The target is the sensory transduction regulator from Desulfitobacterium.

Target sequence: MANHRRKIEEILDSEGWSYRKTERDIRLIASFGAHKWKMNLHCTDKGHVSCWAAYPWPVPENRRSSLLAGLNELNLQQQRGCFLFSPAHGKVLYRCGVQILDDYASYEAIRDLLLTGAALTEVNWNPVYRLIFGINEEAAHSRLTEEVNHGE

Starting binder, the first template: NDEKEDILKNVKKRYADYLSILDGEVLVNLVKYDPDSPSGYVLALSIIYKGKEYPLRVSKEVYEELEDMGLSFDKIVFLMLRVLVEKILKEEQ

In silico complex, binder last:
């Protein structure tokens, strides 16, 4: 239904988000510090809104099985939403949802959904990276970061 | 081998989805040097973004450290790319 979706677009405009819309969803880019990632909002006819965030890294095929166990452990710690592996995209996603009840509550609910989704994605950036790639790749990342900064 | 050559020739295409988080056109150049090269580097990656070049060069010593950690060539290249993208994003703040 277009009314709920139109309200979400008005909220995004009011909050200063840049976004692109499709027939199915609203697409935007989130930024925190040096981290940047894609986010989507889906809205059903009954006003259920879901926020999806995608970690930008492809998951290696040989890591998928152990990743699922690690995501389950991470999810046990979450009060809201969950971290998922998408086989279709080969990526880890975060998903959270909210039910819109009225126009004013919808504004605060959508703002909270976006900010919480972005914050939880950012806070879990390194934990998810570690689950995808392993501890040695964290050390390698640090080593290469030193090389970039040293070469300045 | 064929995988290394594909990566060397197609790094931008291979990681296009990741690179799409940058807001603008991206030029990517990846060069593998002869181990005996007088440059002292084995691998060099640069990203040109909004008119600025972001280079990362990896010496033989550093490359061997990365291999000793168990990283394959494709993982080393992706990690080099990630570090440069993170530097670009940090500078855009």
């Amino acid at each position: 239904m277009a009314n709920h979706r139109r309200k979400i677009e008005e909220i995004l405009d009011s909050e200063g988000w840049s976004y692109r819309k499709t027939e199915r969803d609203i697409r935007l880019i989130a930024s925190f510090g040096a981290h940047k990632w894609k986010m989507n909002l889906h809205c059903t006819d009954k006003g259920h809104v879901s926020c999806w965030a995608a970690y930008p890294w492809p998951v290696p095929e040989n890591r998928r099985s152990s990743l699922l166990a690690g995501l389950n452990e991470l999810n046990l710690q979450q009060q809201r939403g969950c971290f998922l592996f998408s086989p279709a995209h080969g990526k880890v996603l975060y998903r959270c949802g909210v039910q819109i009840l009225d126009d004013y509550a919808s504004y605060e609910a959508i703002r909270d959904l976006l900010l919480t989704g972005a914050a939880l994605t950012e806070v879990n950036w390194n934990p998810v990276y570690r689950l995808i790639f392993g501890i040695n790749e964290e050390a390698a990342h640090s080593r290469l970061t030193e090389e970039v900064n040293h070469g300045e | 081998n064929d995988e290394k050559e594909d990566i060397l020739k197609n790094v931008k295409k291979r990681y296009a989805d990741y690179l799409s988080i940058l807001d603008g056109e991206v030029l990517v150049n990846l060069v593998k040097y002869d181990p005996d090269s007088p440059s002292g580097y084995v691998l060099a990656l640069s990203i040109i973004y909004k008119g600025k070049e972001y280079p990362l060069r990896v010496s033989k010593e550093v490359y061997e450290e990365l291999e000793d950690m168990g990283l394959s060539f494709d993982k080393i290249v992706f990690l080099m790319l990630r570090v440069l993208v993170e530097k670009i994003l940090k500078e855009e703040q």

Every structure and effect described here is a prediction, and none comes from a measurement.

The first step makes four changes in binder helix 3: R82Q, V83R, L84V and E86S. The variant ranks far lower and cannot be placed reliably on the target. In the template, R82 and E86 hydrogen bond to target Y129 and H141 respectively, L84 touches target V148, and V83 sits among target H141, L144, T145 and V148. A long, charged arginine probably fits poorly in the valine's place, though any of the changes could contribute.

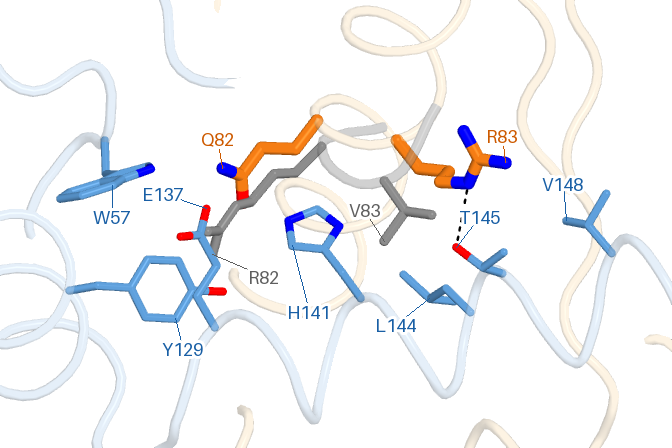
R82Q and V83R near target W57, Y129, H141 and L144, with old side chains in gray, new ones in orange and target residues in blue. These views use one predicted model apiece and draw its polar contacts as dashes; a bond that most other predictions lack is treated as absent in the text.

K75L, also in helix 3, makes the modelled interaction stronger. The lysine forms a salt bridge with target E137, whereas the leucine rests against that glutamate and reaches target P60. Binder R82 also gains a hydrogen bond to target H141. Nonpolar packing seems to be worth more here than the charge pair, and this variant becomes the template.

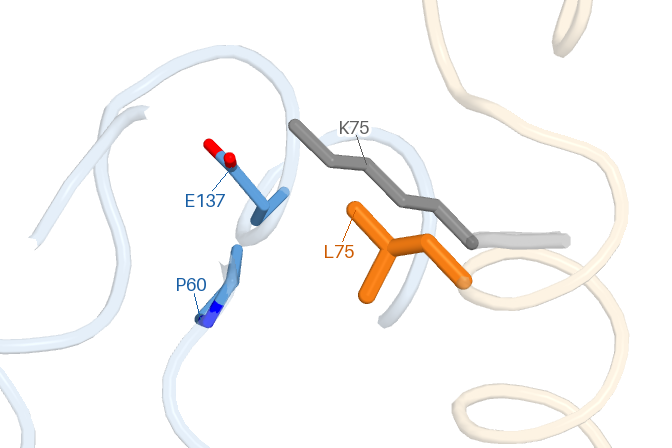
K75L beside target P60 and E137.

Next come Y18R in helix 1, R57I in strand 3, and R82Q and L89H in helix 3. Together they are expected to reduce affinity sharply. Binder positions 18 and 89 lose their hold on target P56 and K36, and Q82 touches target H141 without the arginine's hydrogen bonds. Position 57 only grazes target E147 with either side chain. The binder also shifts, losing its polar links to target K38 and K91, so the damage appears widely spread.

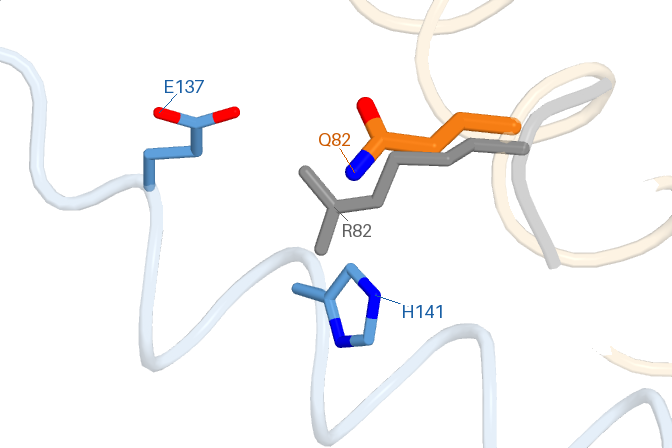
R82Q near target E137 and H141, with the old binder laid onto the new pose.

With L56K in strand 3, L66N in helix 2, L71R in a loop and V83F in helix 3, the design ranks far below the template. No dependable binding mode emerges. The original side chains cover a stretch of the target that includes E137, A140, L144 and V148. Making the leucines polar and enlarging the valine plausibly spoils this largely hydrophobic fit.

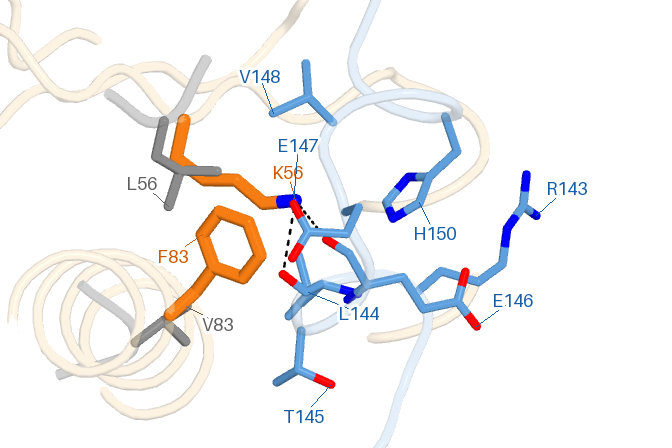
V83F and L56K around target L144, T145, E147 and V148.

Combining D17I and Y18W in helix 1 with V62L and E65A in helix 2 makes the modelled interaction much weaker. In the template, D17 pairs with target K38 and K91, E65 pairs with target R143, Y18 lies on target P56, and V62 meets target R143 and E147. Removing both acids rules out their salt bridges, a possible cause, but the variant's placement is too uncertain to show new contacts.

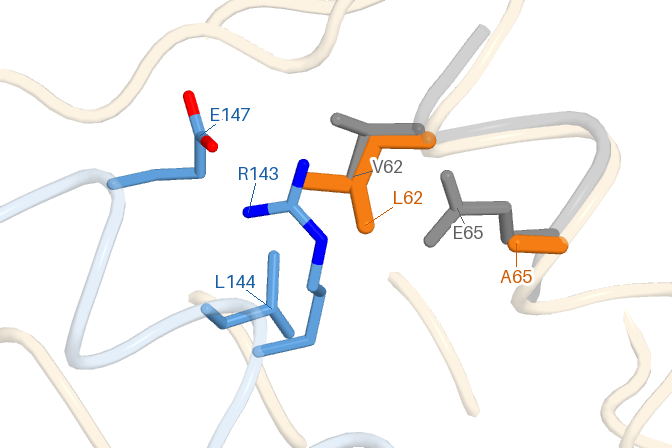
V62L and E65A near target R143, L144 and E147, with the variant laid onto the template's pose.

The next step joins L66N in helix 2 to L75G and L79M in helix 3. Predicted affinity drops steeply, and the complex has no trustworthy arrangement. Template L66 covers target A140 and L144, and L75 meets target P60 and E137, while L79 only brushes the surface. Asparagine is a poor partner for nonpolar residues and glycine tends to loosen helices, either of which could explain the drop.

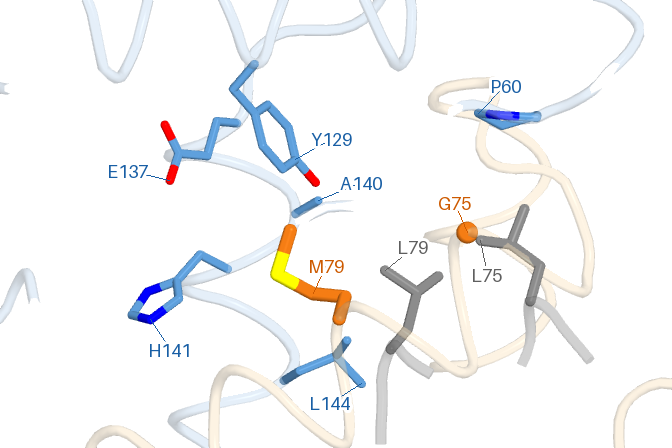
L79M and L75G with target P60, E137, A140 and L144.

L56I, alone in strand 3, leaves the ranking about the same. The leucine contacts target E147 and V148, and the isoleucine contacts target L144 and V148. One hydrophobic contact apparently substitutes for another, as might be expected of side chains of equal size. The template keeps L56.

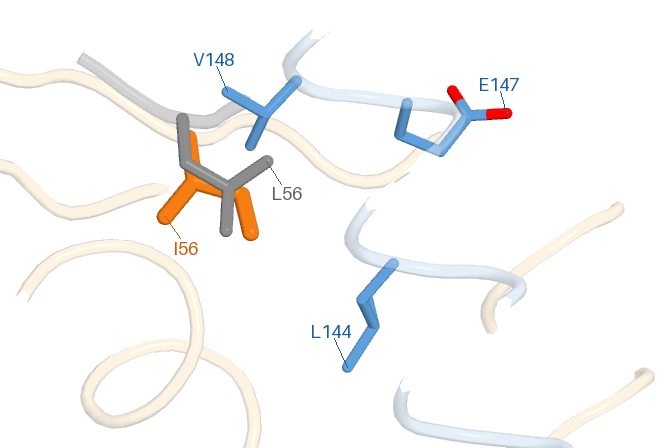
L56I beside target L144, E147 and V148.

L89F, near the end of helix 3, ranks far lower. Both side chains lie against target K36, so the local contact does not explain the result. Elsewhere, binder I21 moves from target P56 toward K36 and W37, L75 leaves target P60, and R82 loses its hydrogen bond to target H141. The bulkier ring may alter how the whole binder sits.

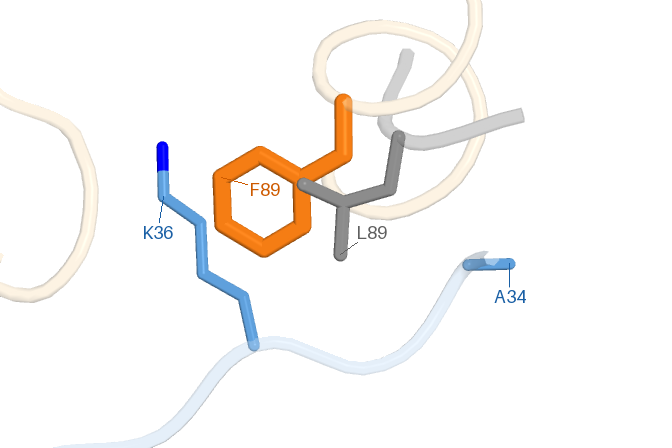
L89F next to target A34 and K36.

K9D and I21R in helix 1, together with L71A in the loop, are expected to reduce affinity greatly. Binder K9 has no lasting contact to lose, but I21 rests on target P56 and L71 on target E137. The variant finds no convincing position. One possible reason is that R21 brings a positive charge close to target K36 and K38, while A71 offers less surface for packing.

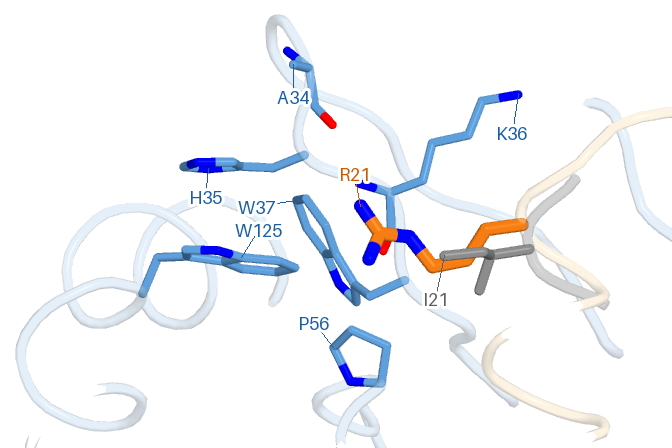
I21R near target K36, W37 and P56, with the variant laid onto the template's pose.

Under S20D in helix 1, L56Y in strand 3 and E65D in helix 2, the modelled interaction gets much weaker. The local contacts give little warning. D20 turns a hydrogen bond with target K38 into a salt bridge, Y56 hydrogen bonds to the backbone of target L144, and D65 still pairs with target R143. However, binder V83, K87 and Q93 lose packing against target H141, V148 and G33 respectively, so these local gains may come at the expense of the fit along helix 3.

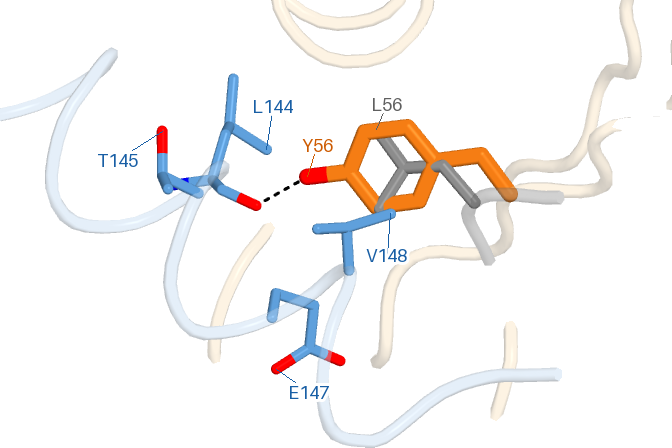
L56Y among target L144, T145, E147 and V148.

A variant carrying S20W, M69Q and R82I, one in each of helices 1 to 3, ranks higher. W20 replaces the serine's hydrogen bond with packing across target I29, W37 and K38. I82 gives up hydrogen bonds to target Y129 and H141 and lies against the aromatic target residues W57 and F133. Q69 keeps its links to target N136 but leaves A139 and A140. The added nonpolar contact may outweigh the losses, which include the salt bridges of binder D17. All three changes enter the template.

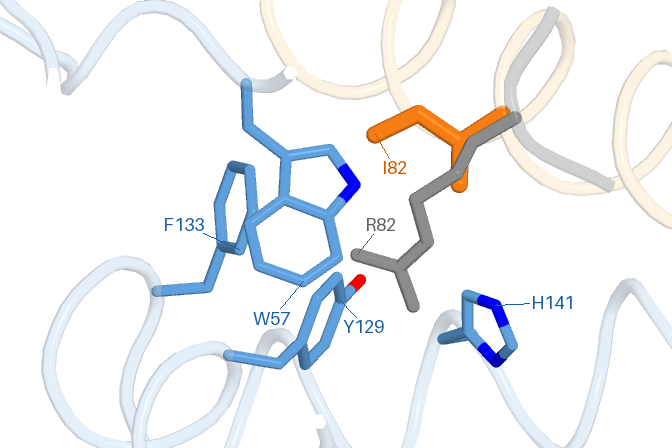
R82I with target W57, Y129, F133 and H141.

L75Q, F78W and L89I, all in helix 3, bring a large fall in predicted affinity. Q75 hydrogen bonds to target E137 in place of the leucine's packing against F133 and E137, while W78 and I89 keep their predecessors' partners. Helix 1 meanwhile loses contacts with target P56, W57 and K91. Either the polar residue at 75 or the altered shapes at 78 and 89 could be responsible.

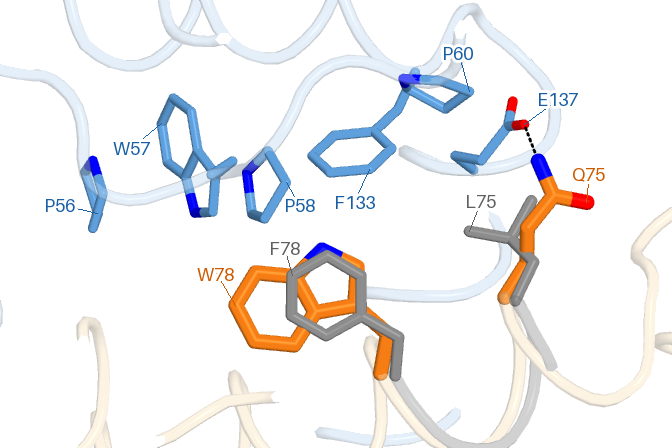
F78W and L75Q near target W57, P58, F133 and E137.

The loop change L71I has essentially no effect on the modelled interaction. Isoleucine stays against target E137 but no longer packs against N136, which suggests that this second contact matters little. L71 remains in the template.

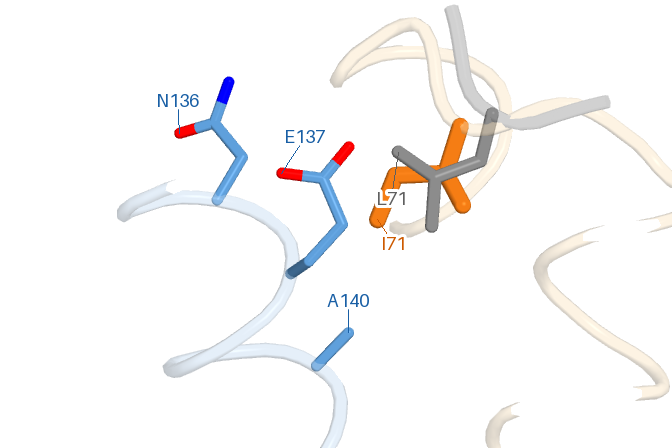
L71I beside target N136, E137 and A140.

W20D in helix 1, Q69L in helix 2, and F78A and I82R in helix 3 are together expected to enhance affinity. The restored R82 lies along target W57, Y129 and F133, hydrogen bonds to Y129 and forms a salt bridge with target E137. L69 keeps the links to target N136 and adds A140. In exchange, D20 only skims target K38, and A78 gives up the ring's contacts with target W57, P58 and F133. Removing that ring may give the arginine room to settle, although no variant tests this alone. This design becomes the template.

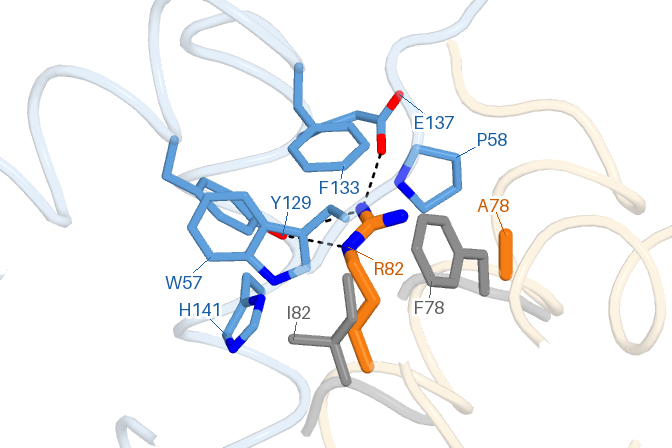
I82R and F78A with target W57, P58, Y129, F133 and E137.

Y18I in helix 1 ranks far lower. The tyrosine spans target P56 and W57, but the isoleucine reaches only P56. Nearby, binder I21 loses its backbone hydrogen bond with target K36 and its packing against K38. A flat aromatic ring probably suits this proline and tryptophan surface better than a short, branched side chain.

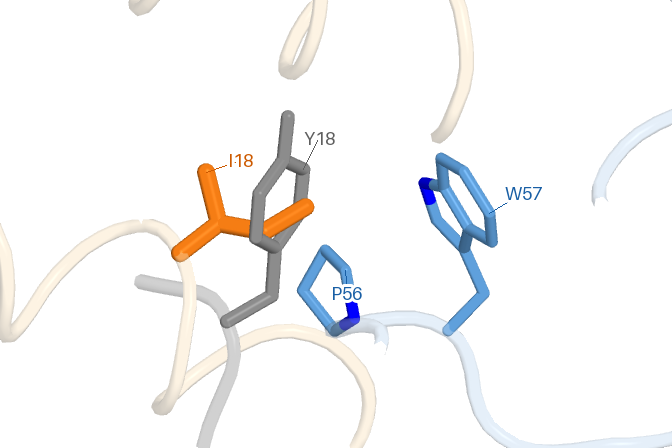
Y18I against target P56 and W57.

With D17E, also in helix 1, the modelled interaction becomes much weaker. Both acids form a salt bridge with target K91, so that contact does not account for the difference. Binder I21 loses its packing against target K38, and K87 its hydrogen bond to target N149. The extra methylene may preserve the charge pair only by displacing the binder. The template keeps D17.

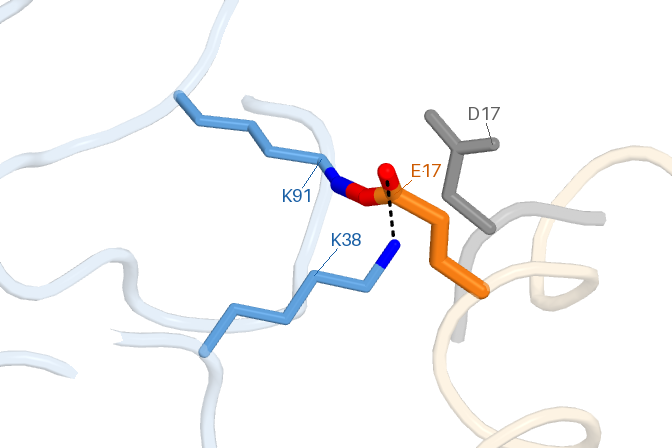
D17E near target K38 and K91.

The best design overall carries S20D, M69L, K75L and F78A relative to the start. It ranks far higher than the starting binder, and its interface is predicted with confidence.

Final sequence: NDEKEDILKNVKKRYADYLDILDGEVLVNLVKYDPDSPSGYVLALSIIYKGKEYPLRVSKEVYEELEDLGLSFDLIVALMLRVLVEKILKEEQ

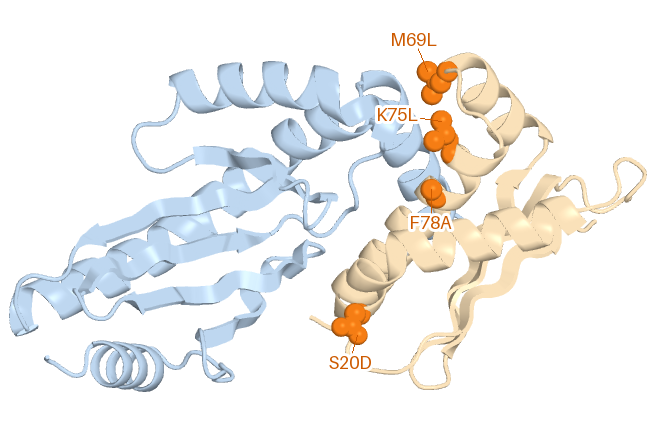
The whole final complex, with the target in pale blue, the binder in pale orange and side chains that differ from the start as orange spheres.

The predictions favor a binder that lays aliphatic side chains along the target's helical stretch from N136 to V148. Binder L56, V62, L66, L69, L71, L79 and V83 fill this role, and isoleucine is tolerated at 56 and 71. Leucine is preferred to lysine at 75, although it has no steady contact in the final complex. Around this core, binder E65, E86 and K87 make polar links to target R143, H141 and N149 respectively. At the target's aromatic patch of W57, Y129 and F133, the best-ranked design pairs arginine at binder position 82 with a small residue at 78, though isoleucine at 82 also appears in an improved design.

In helix 1, the predictions favor tyrosine at 18 for target P56 and W57 and the short aspartate at 17 for target K91, with I21 lying against target K36 and K38. Leucine suits position 89 in helix 3, beside target A34 and K36. The clearest changes to avoid are Y18I, D17E and L89F, each of which greatly reduces predicted affinity by itself. Charged or polar replacements at 21, 56, 66, 71 and 83 also look unfavorable, but that evidence comes only from combined changes.